Engineer: A phenylalanine sits among the polar and acidic side chains on one face of our target, the BIG2 domain-containing protein from Gongylonema pulchrum. The binder is a nanobody, numbered sequentially along its chain.

Target: MSRILSCFYTVLIIRFAVQVDFEDEYRIPRDSRPGTVFGSVVAKSGTTVEYFTTNFNGETTSNAVQWADVDRRTGELRIIRNPKGRFANMEITMVSEGFTKTVTVSFLL

Starting nanobody: QVQLQESGGGLVQAGGSLRLSCTYSGQIYRINYLGWFRQAPGKERETVATINMMNGNTQYADAVKGRFTISRDNAKDTVYLEMNSLKPEDTAVYYCASSRPNSDPDEYDNWGQGTQVTVSS

Modelled complex:
């Protein structure tokens, strides 16, 4: 009966219960203006989700200036300073009741 | 695609030192973790040292703590393994490997060809 198999898959999916919709990579024009929204990270949770940038790193250097951020409430990805370098990686942590998950998004210039 | 190339292996006497290099190229933004691994003949491959390329944090196997140091030079796109106080049991082929973002951190899916280190007594 497919419902019993659905129950087993539901238990496995509960470990990954919250689906996160996001793109792994974004092409970012070097002349992008602060305020530009270029994407989003969306956790499909049944409760309120907050989004935080928990690491920002460019070209594997420790002195990268953060030029993109995630909106705490909406998960929208936004330019906050003029982009620099060849690329950047941003870790985004999503927090909700009973759920914490981190993903990484890459920006290519 | 990320390409990894090891160099710096060779023959050294016990108590000696050696520095391995791993030069990475290609889509280098796809490197989340980079690590050194080793495999002696007839033994399973084991982790030696890893570095988180996003934050610089390092981890070491107990057998090498205090003797080996992993580091990176961002200007040369190179990660090093500085090996001091070498012992015959450090003899192995040493591999550089990398993992991608959003994959299991223990899953290294890109490997170099390896470089032989031989420590004579």
């Amino acid at each position: 009966m497919s419902r019993i198999l659905s129950c087993f898959y539901t238990v496995l999916i509960i470990r990954f219960a919250v689906q996160v919709d996001f793109e792994d990579e974004y092409r970012i024009p070097r002349d992008s203006r602060p305020g530009t929204v270029f994407g989003s990270v969306v956790a499909k949770s049944g409760t309120t989700v907050e989004y935080f940038t928990t690491n920002f790193n460019g070209e594997t250097t420790s002195n990268a200036v953060q030029w993109a951020d995630v909106d705490r409430r909406t998960g929208e990805l936004r330019i906050i300073r003029n982009p620099k370098g060849r690329f950047a990686n941003m870790e985004i942590t999503m927090v909700s009741e009973g759920f914490t998950k981190t993903v990484t998004v890459s920006f290519l210039l | 695609q990320v390409q990894l190339q090891e160099s710096g292996g060779g023959l050294v006497q016990a108590g000696g030192s050696l520095r391995l290099s791993c030069t990475y190229s290609g889509q280098i933004y796809r490197i989340n973790y980079l690590g050194w691994f080793r495999q002696a003949p007839g033994k399973e491959r084991e982790t030696v040292a890893t570095i988180n390329m996003m934050n610089g944090n390092t981890q070491y196997a107990d057998a090498v703590k205090g003797r080996f140091t992993i580091s990176r030079d961002n200007a040369k796109d190179t990660v090093y393994l500085e090996m001091n106080s070498l012992k015959p049991e450090d003899t192995a082929v040493y591999y550089c490997a990398s993992s991608r973002p959003n994959s299991d951190p223990d899953e290294y899916d890109n490997w170099g060809q390896g470089t032989q280190v031989t420590v004579s007594s």

Analyst: Every structure and binding effect here is inferred by computation rather than observed. Each round is compared with the parent, the best design so far.

Engineer: Round one is R30→I in CDR1, where the arginine forms a salt bridge with target E25. Is it likely to gain or lose affinity?

Analyst: It is predicted to lose affinity. No reliable pose emerges, plausibly because isoleucine cannot pair with the glutamate's charge.

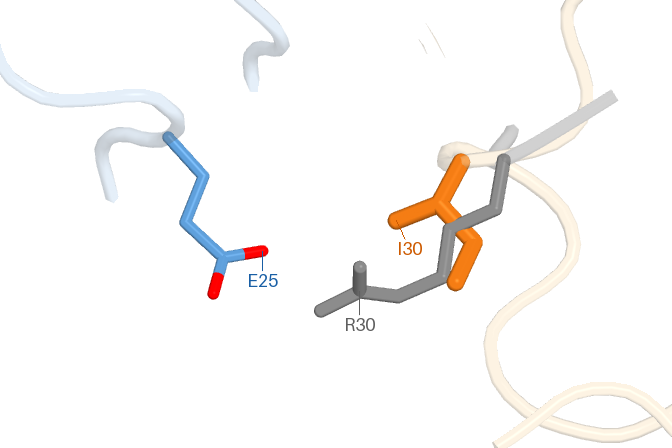
R30→I beside target E25, with the old side chain gray, the new one orange and target residues blue. Dashes in these pictures mark polar contacts in a single prediction; only those that persist from model to model count as bonds in the text.

Engineer: N32 in CDR1 has no steady target contact. Would ordering N32→I give me a better binder?

Analyst: Yes, a far better one by prediction, and it becomes the parent. I32 rests against target N89. That packing may help seat the loop in this design, though it hardly explains so large a gain.

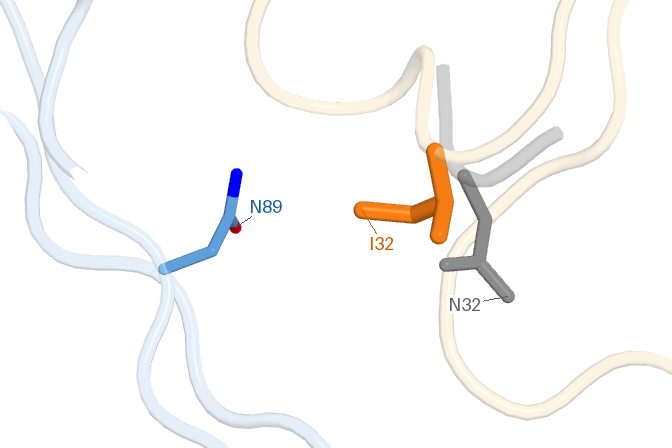
N32→I beside target N89.

Engineer: Y29 in CDR1 hydrogen-bonds to target E25, lies against target F87, S106 and L108, and has a backbone hydrogen bond to target N89. Does Y29→M gain or lose affinity?

Analyst: It loses predicted affinity. Methionine keeps the backbone bond and the other packing but leaves E25, suggesting that a ring bearing a hydrogen-bond donor matters here.

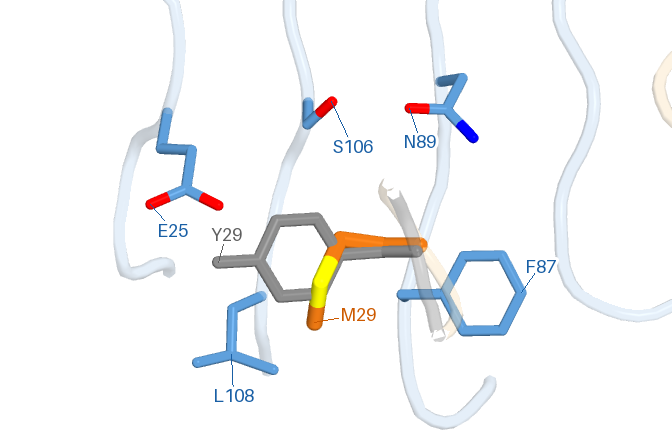
Y29→M with target E25, F87, N89, S106 and L108.

Engineer: Round four combines Y29→M and R30→N, at both partners of target E25, with N102→L in CDR3. N102 touches target F22 and T104 and bonds to the latter's backbone. What's the effect?

Analyst: Strongly negative for predicted binding, with no dependable pose. Losing the bonds to target E25 probably contributes, but the mutations' shares cannot be separated.

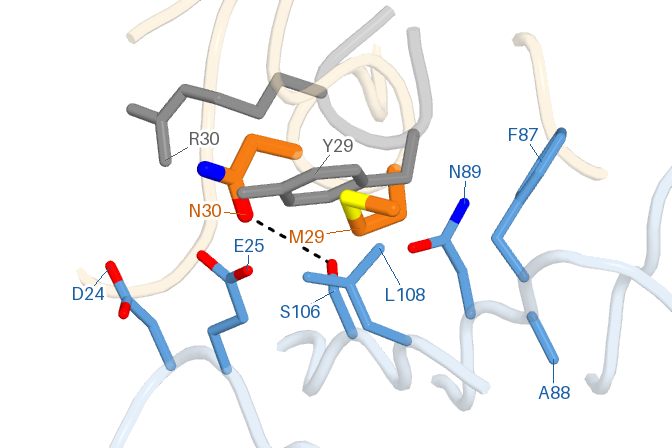
Y29→M and R30→N with target residues including D24, E25 and F87.

Engineer: Y29→N and R30→T change the same pair, alongside N55→E in CDR2, where the asparagine grazes the target's own N55. Is a gain or a loss likely?

Analyst: A large loss of affinity is expected, and the binder's placement is uncertain. Removing a ring and a positive charge while adding an acid may suit this acidic face poorly.

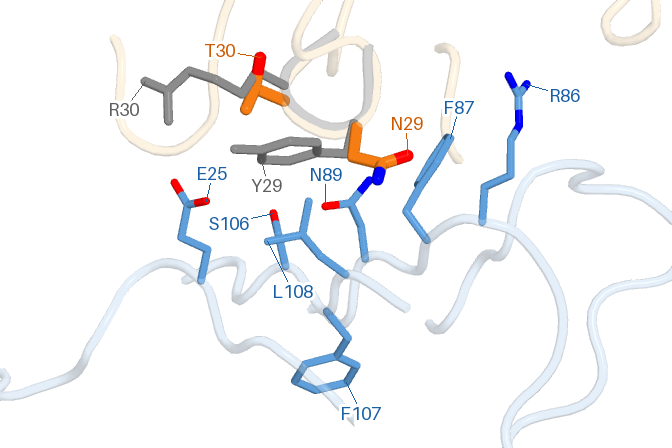
Y29→N and R30→T laid onto the parent's pose, near target E25, F87 and L108.

Engineer: Would R30→F, replacing the arginine paired with target E25, give me a better binder?

Analyst: No, a worse one is predicted. F30 leans on target D24, but the salt bridge goes and binder Y29 loses contact with target S106. Bulk apparently cannot substitute for charge.

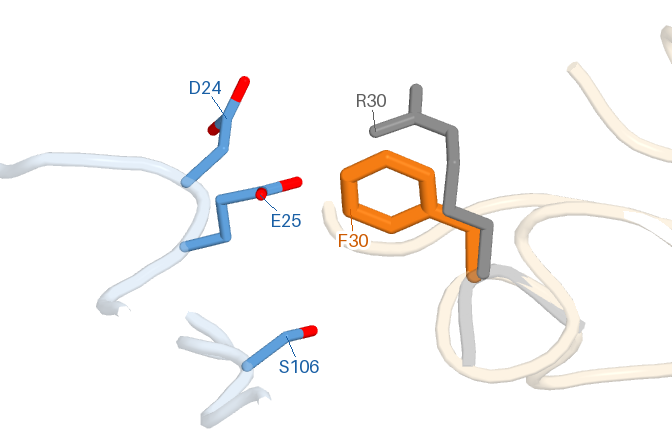
R30→F with target D24, E25 and S106.

Engineer: Next come Y29→F, M54→D and G56→W. Y29 bonds to target E25. In CDR2, M54 lies against target N55, N57 and N89, with a backbone bond to N57, while G56 has no steady contact. Does affinity rise or fall?

Analyst: Predicted affinity falls sharply, and no convincing pose remains. The missing hydroxyl, the new charge at a packing position or the added bulk could each contribute.

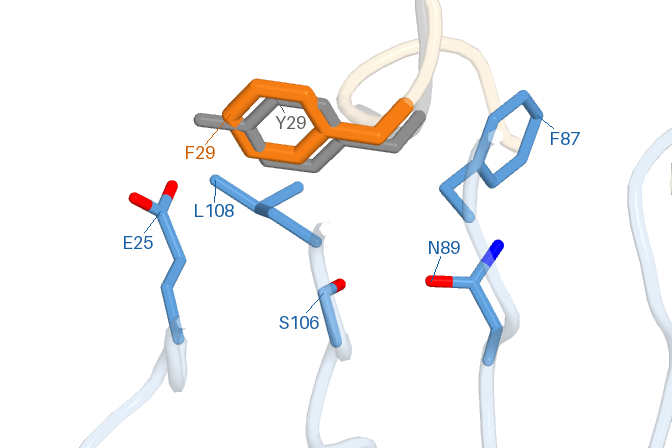
Y29→F with target E25, F87, N89, S106 and L108.

Engineer: What's the effect of Y29→F, R30→Y and M54→F, changing both partners of target E25 and the methionine beside target N57?

Analyst: Strongly negative, as modelled. The complex is too uncertain to read, but F29 lacks a side-chain donor and Y30 a positive charge, which may leave target E25 unpaired. F54's own effect is unknown.

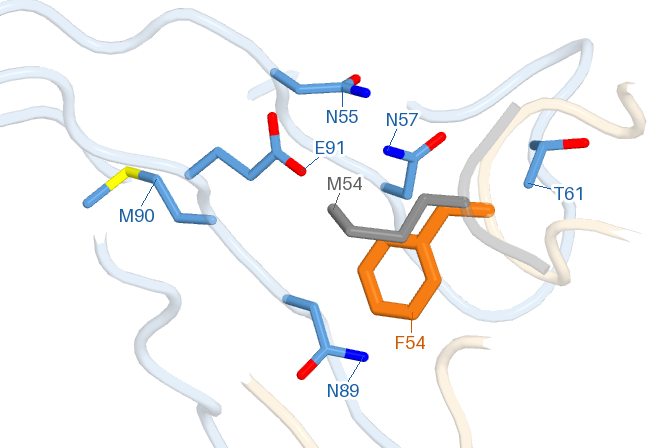
M54→F laid onto the parent's pose, near target N55, N57, N89 and E91.

Engineer: I32 rests against target N89. Is I32→Q likely to gain or lose affinity?

Analyst: It is expected to lose affinity. Glutamine only brushes target E91, so this parent may depend on the packing against target N89.

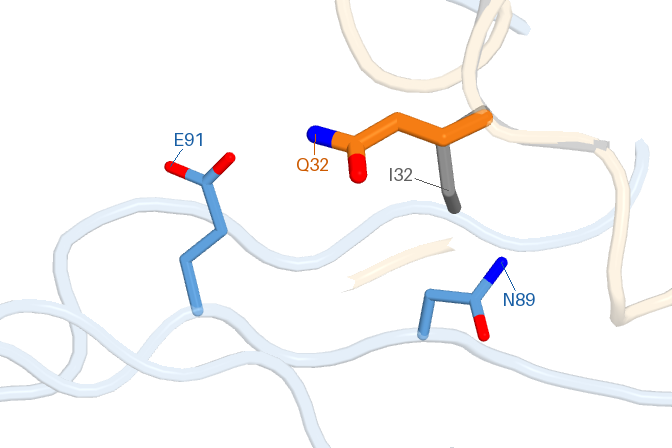
I32→Q with target N89 and E91.

Engineer: Would Y29→W give me a better binder? The tyrosine spans target E25, F87, S106 and L108.

Analyst: Yes, a better one is predicted, and it becomes the parent. Tryptophan keeps that packing, the hydrogen bond to target E25 and the backbone bond to target N89. The partners are unchanged, so they don't explain the gain. Perhaps the larger ring covers them better while its NH replaces the hydroxyl.

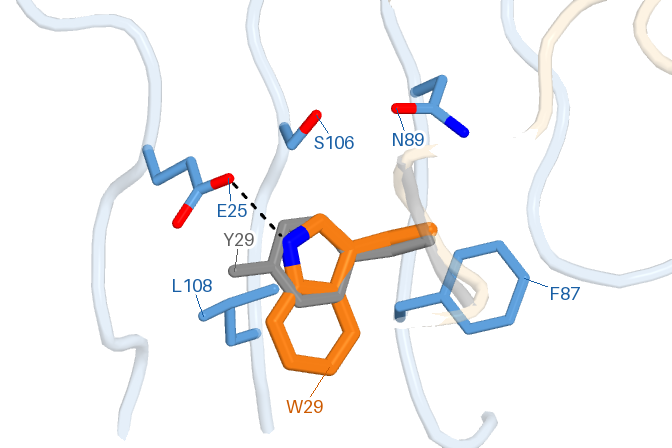
Y29→W with target E25, F87, N89, S106 and L108.

Engineer: Its neighbour I28 also lies against target F87. Does I28→W gain or lose affinity?

Analyst: It loses a great deal of computed affinity, with no trustworthy pose. There may be no room for another large ring beside target F87.

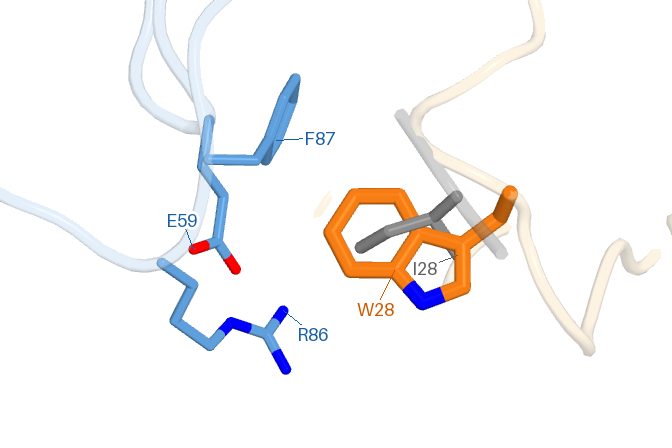
I28→W with target E59, R86 and F87.

Engineer: In this parent, I32 only grazes target N89 and T104. What's the effect of I32→S?

Analyst: Neutral, by prediction, so the parent stays. Serine makes no steady contact. Binder M53 gains a backbone hydrogen bond to target N57 while binder N74 loses its bond to the backbone of target E59, and these may offset each other.

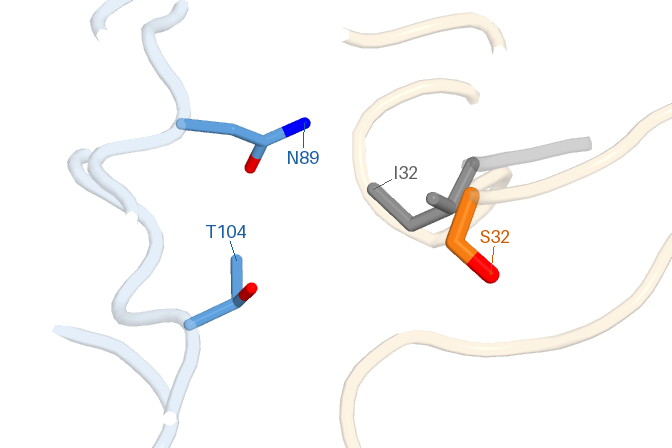
I32→S with target N89 and T104.

Engineer: G56 now skims target T61. Is G56→D likely to gain or lose affinity?

Analyst: Likely neither. Predicted affinity holds, and glycine stays. Aspartate only brushes target T61 and S62, probably too lightly to matter.

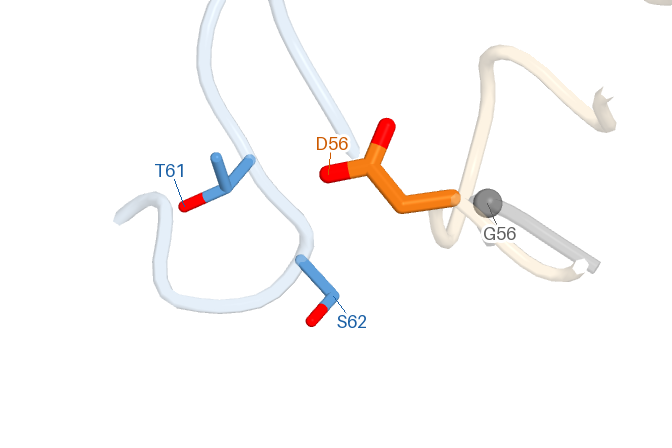
G56→D with target T61 and S62.

Engineer: Would I32→Q give me a better binder in the W29 parent, where isoleucine lightly touches target N89 and T104?

Analyst: No, an equivalent one is predicted, so I32 stays. Glutamine just reaches target T104. The same mutation hurts alongside Y29, which suggests that position 32 matters less once W29 is present.

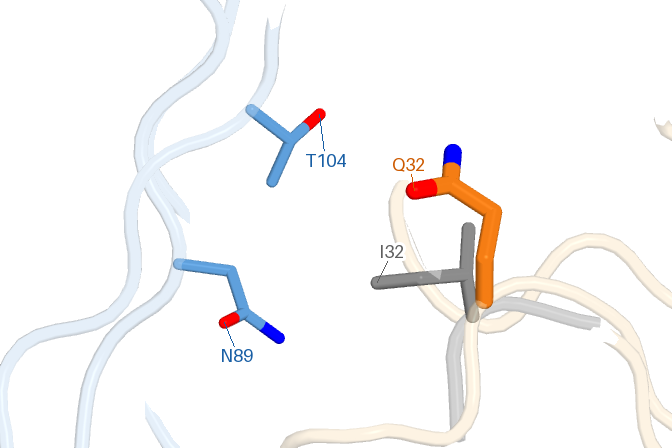
I32→Q with target N89 and T104.

Engineer: Does G56→N, at the glycine skimming target T61, gain or lose affinity?

Analyst: Neither. Modelled affinity is conserved and the parent is unchanged. Asparagine settles against target T61, but that contact seems to add little.

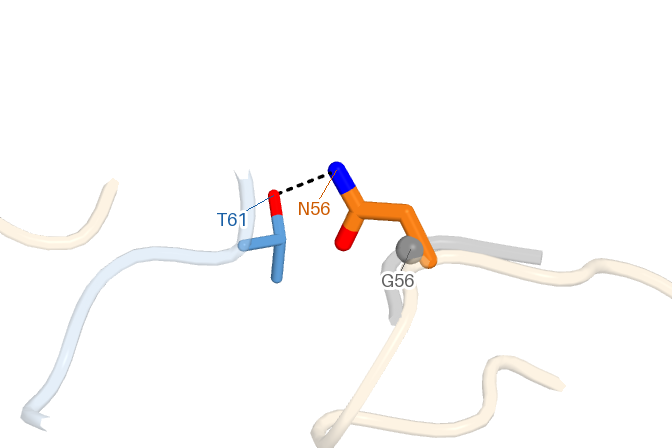
G56→N beside target T61.

Engineer: What's the effect of M53→Q, G56→Y and P101→T together? M53 grazes target N57 and T61, G56 skims that same threonine, and P101 in CDR3 rests on target T104.

Analyst: Positive for predicted binding, and all three carry forward. Y56 hydrogen-bonds to target N57, which Q53 only brushes, and T101 has no steady contact. Binder R30 and R100 gain salt bridges to target D24, and binder M54 gains packing against target F56. Binder N74 and N102 lose their bonds to the backbones of target E59 and T104, respectively. The new pairings may outweigh those losses, but no single mutation can take the credit.

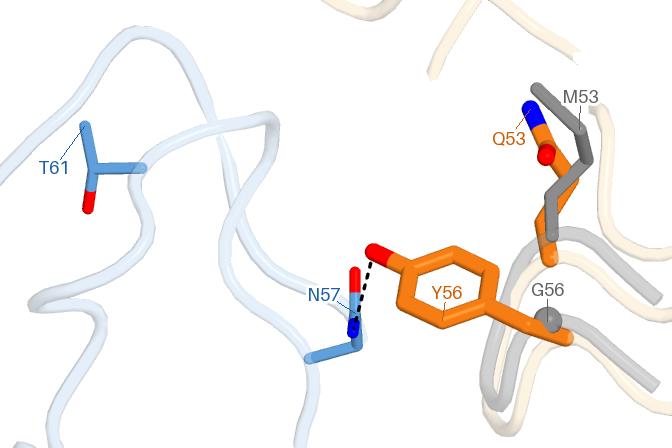
G56→Y and M53→Q with target N57 and T61.

Engineer: Which design is best overall?

Analyst: That one, carrying Y29→W, N32→I, M53→Q, G56→Y and P101→T. It is predicted to bind far better than the start, with moderate confidence in its interface.

Final nanobody: QVQLQESGGGLVQAGGSLRLSCTYSGQIWRIIYLGWFRQAPGKERETVATINQMNYNTQYADAVKGRFTISRDNAKDTVYLEMNSLKPEDTAVYYCASSRTNSDPDEYDNWGQGTQVTVSS

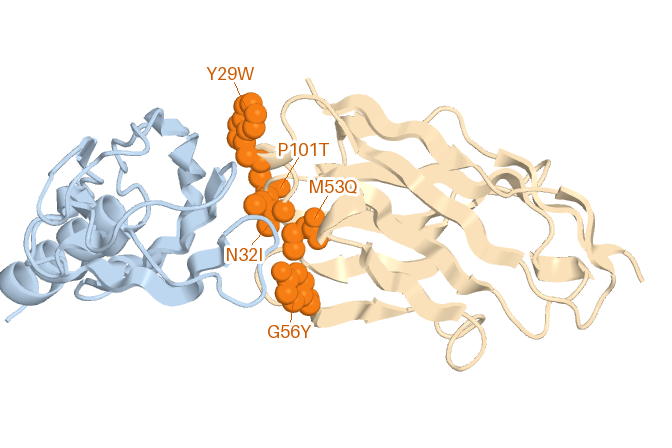
The final complex, with the target pale blue, the binder pale orange and side chains that differ from the start as orange spheres.

Engineer: What does this target want from a binder?

Analyst: The predictions favor an aromatic hydrogen-bond donor at binder position 29, with tryptophan the best tried, reaching target E25 while covering F87, S106 and L108. Beside it, they favor isoleucine at 28 against target F87 and arginine at 30 against target D24 and E25. Isoleucine at 32 helps alongside Y29, while serine and glutamine do about as well alongside W29.

In the final model, binder M54 lies across target N55, F56, N57 and N89, binder Y56 bonds to target N57, and binder R100 and D77 form salt bridges with target D24 and R86, respectively. No round isolates those contributions.

The predictions argue against removing the charge at binder position 30, giving up the donor-bearing ring at 29, or putting tryptophan at 28.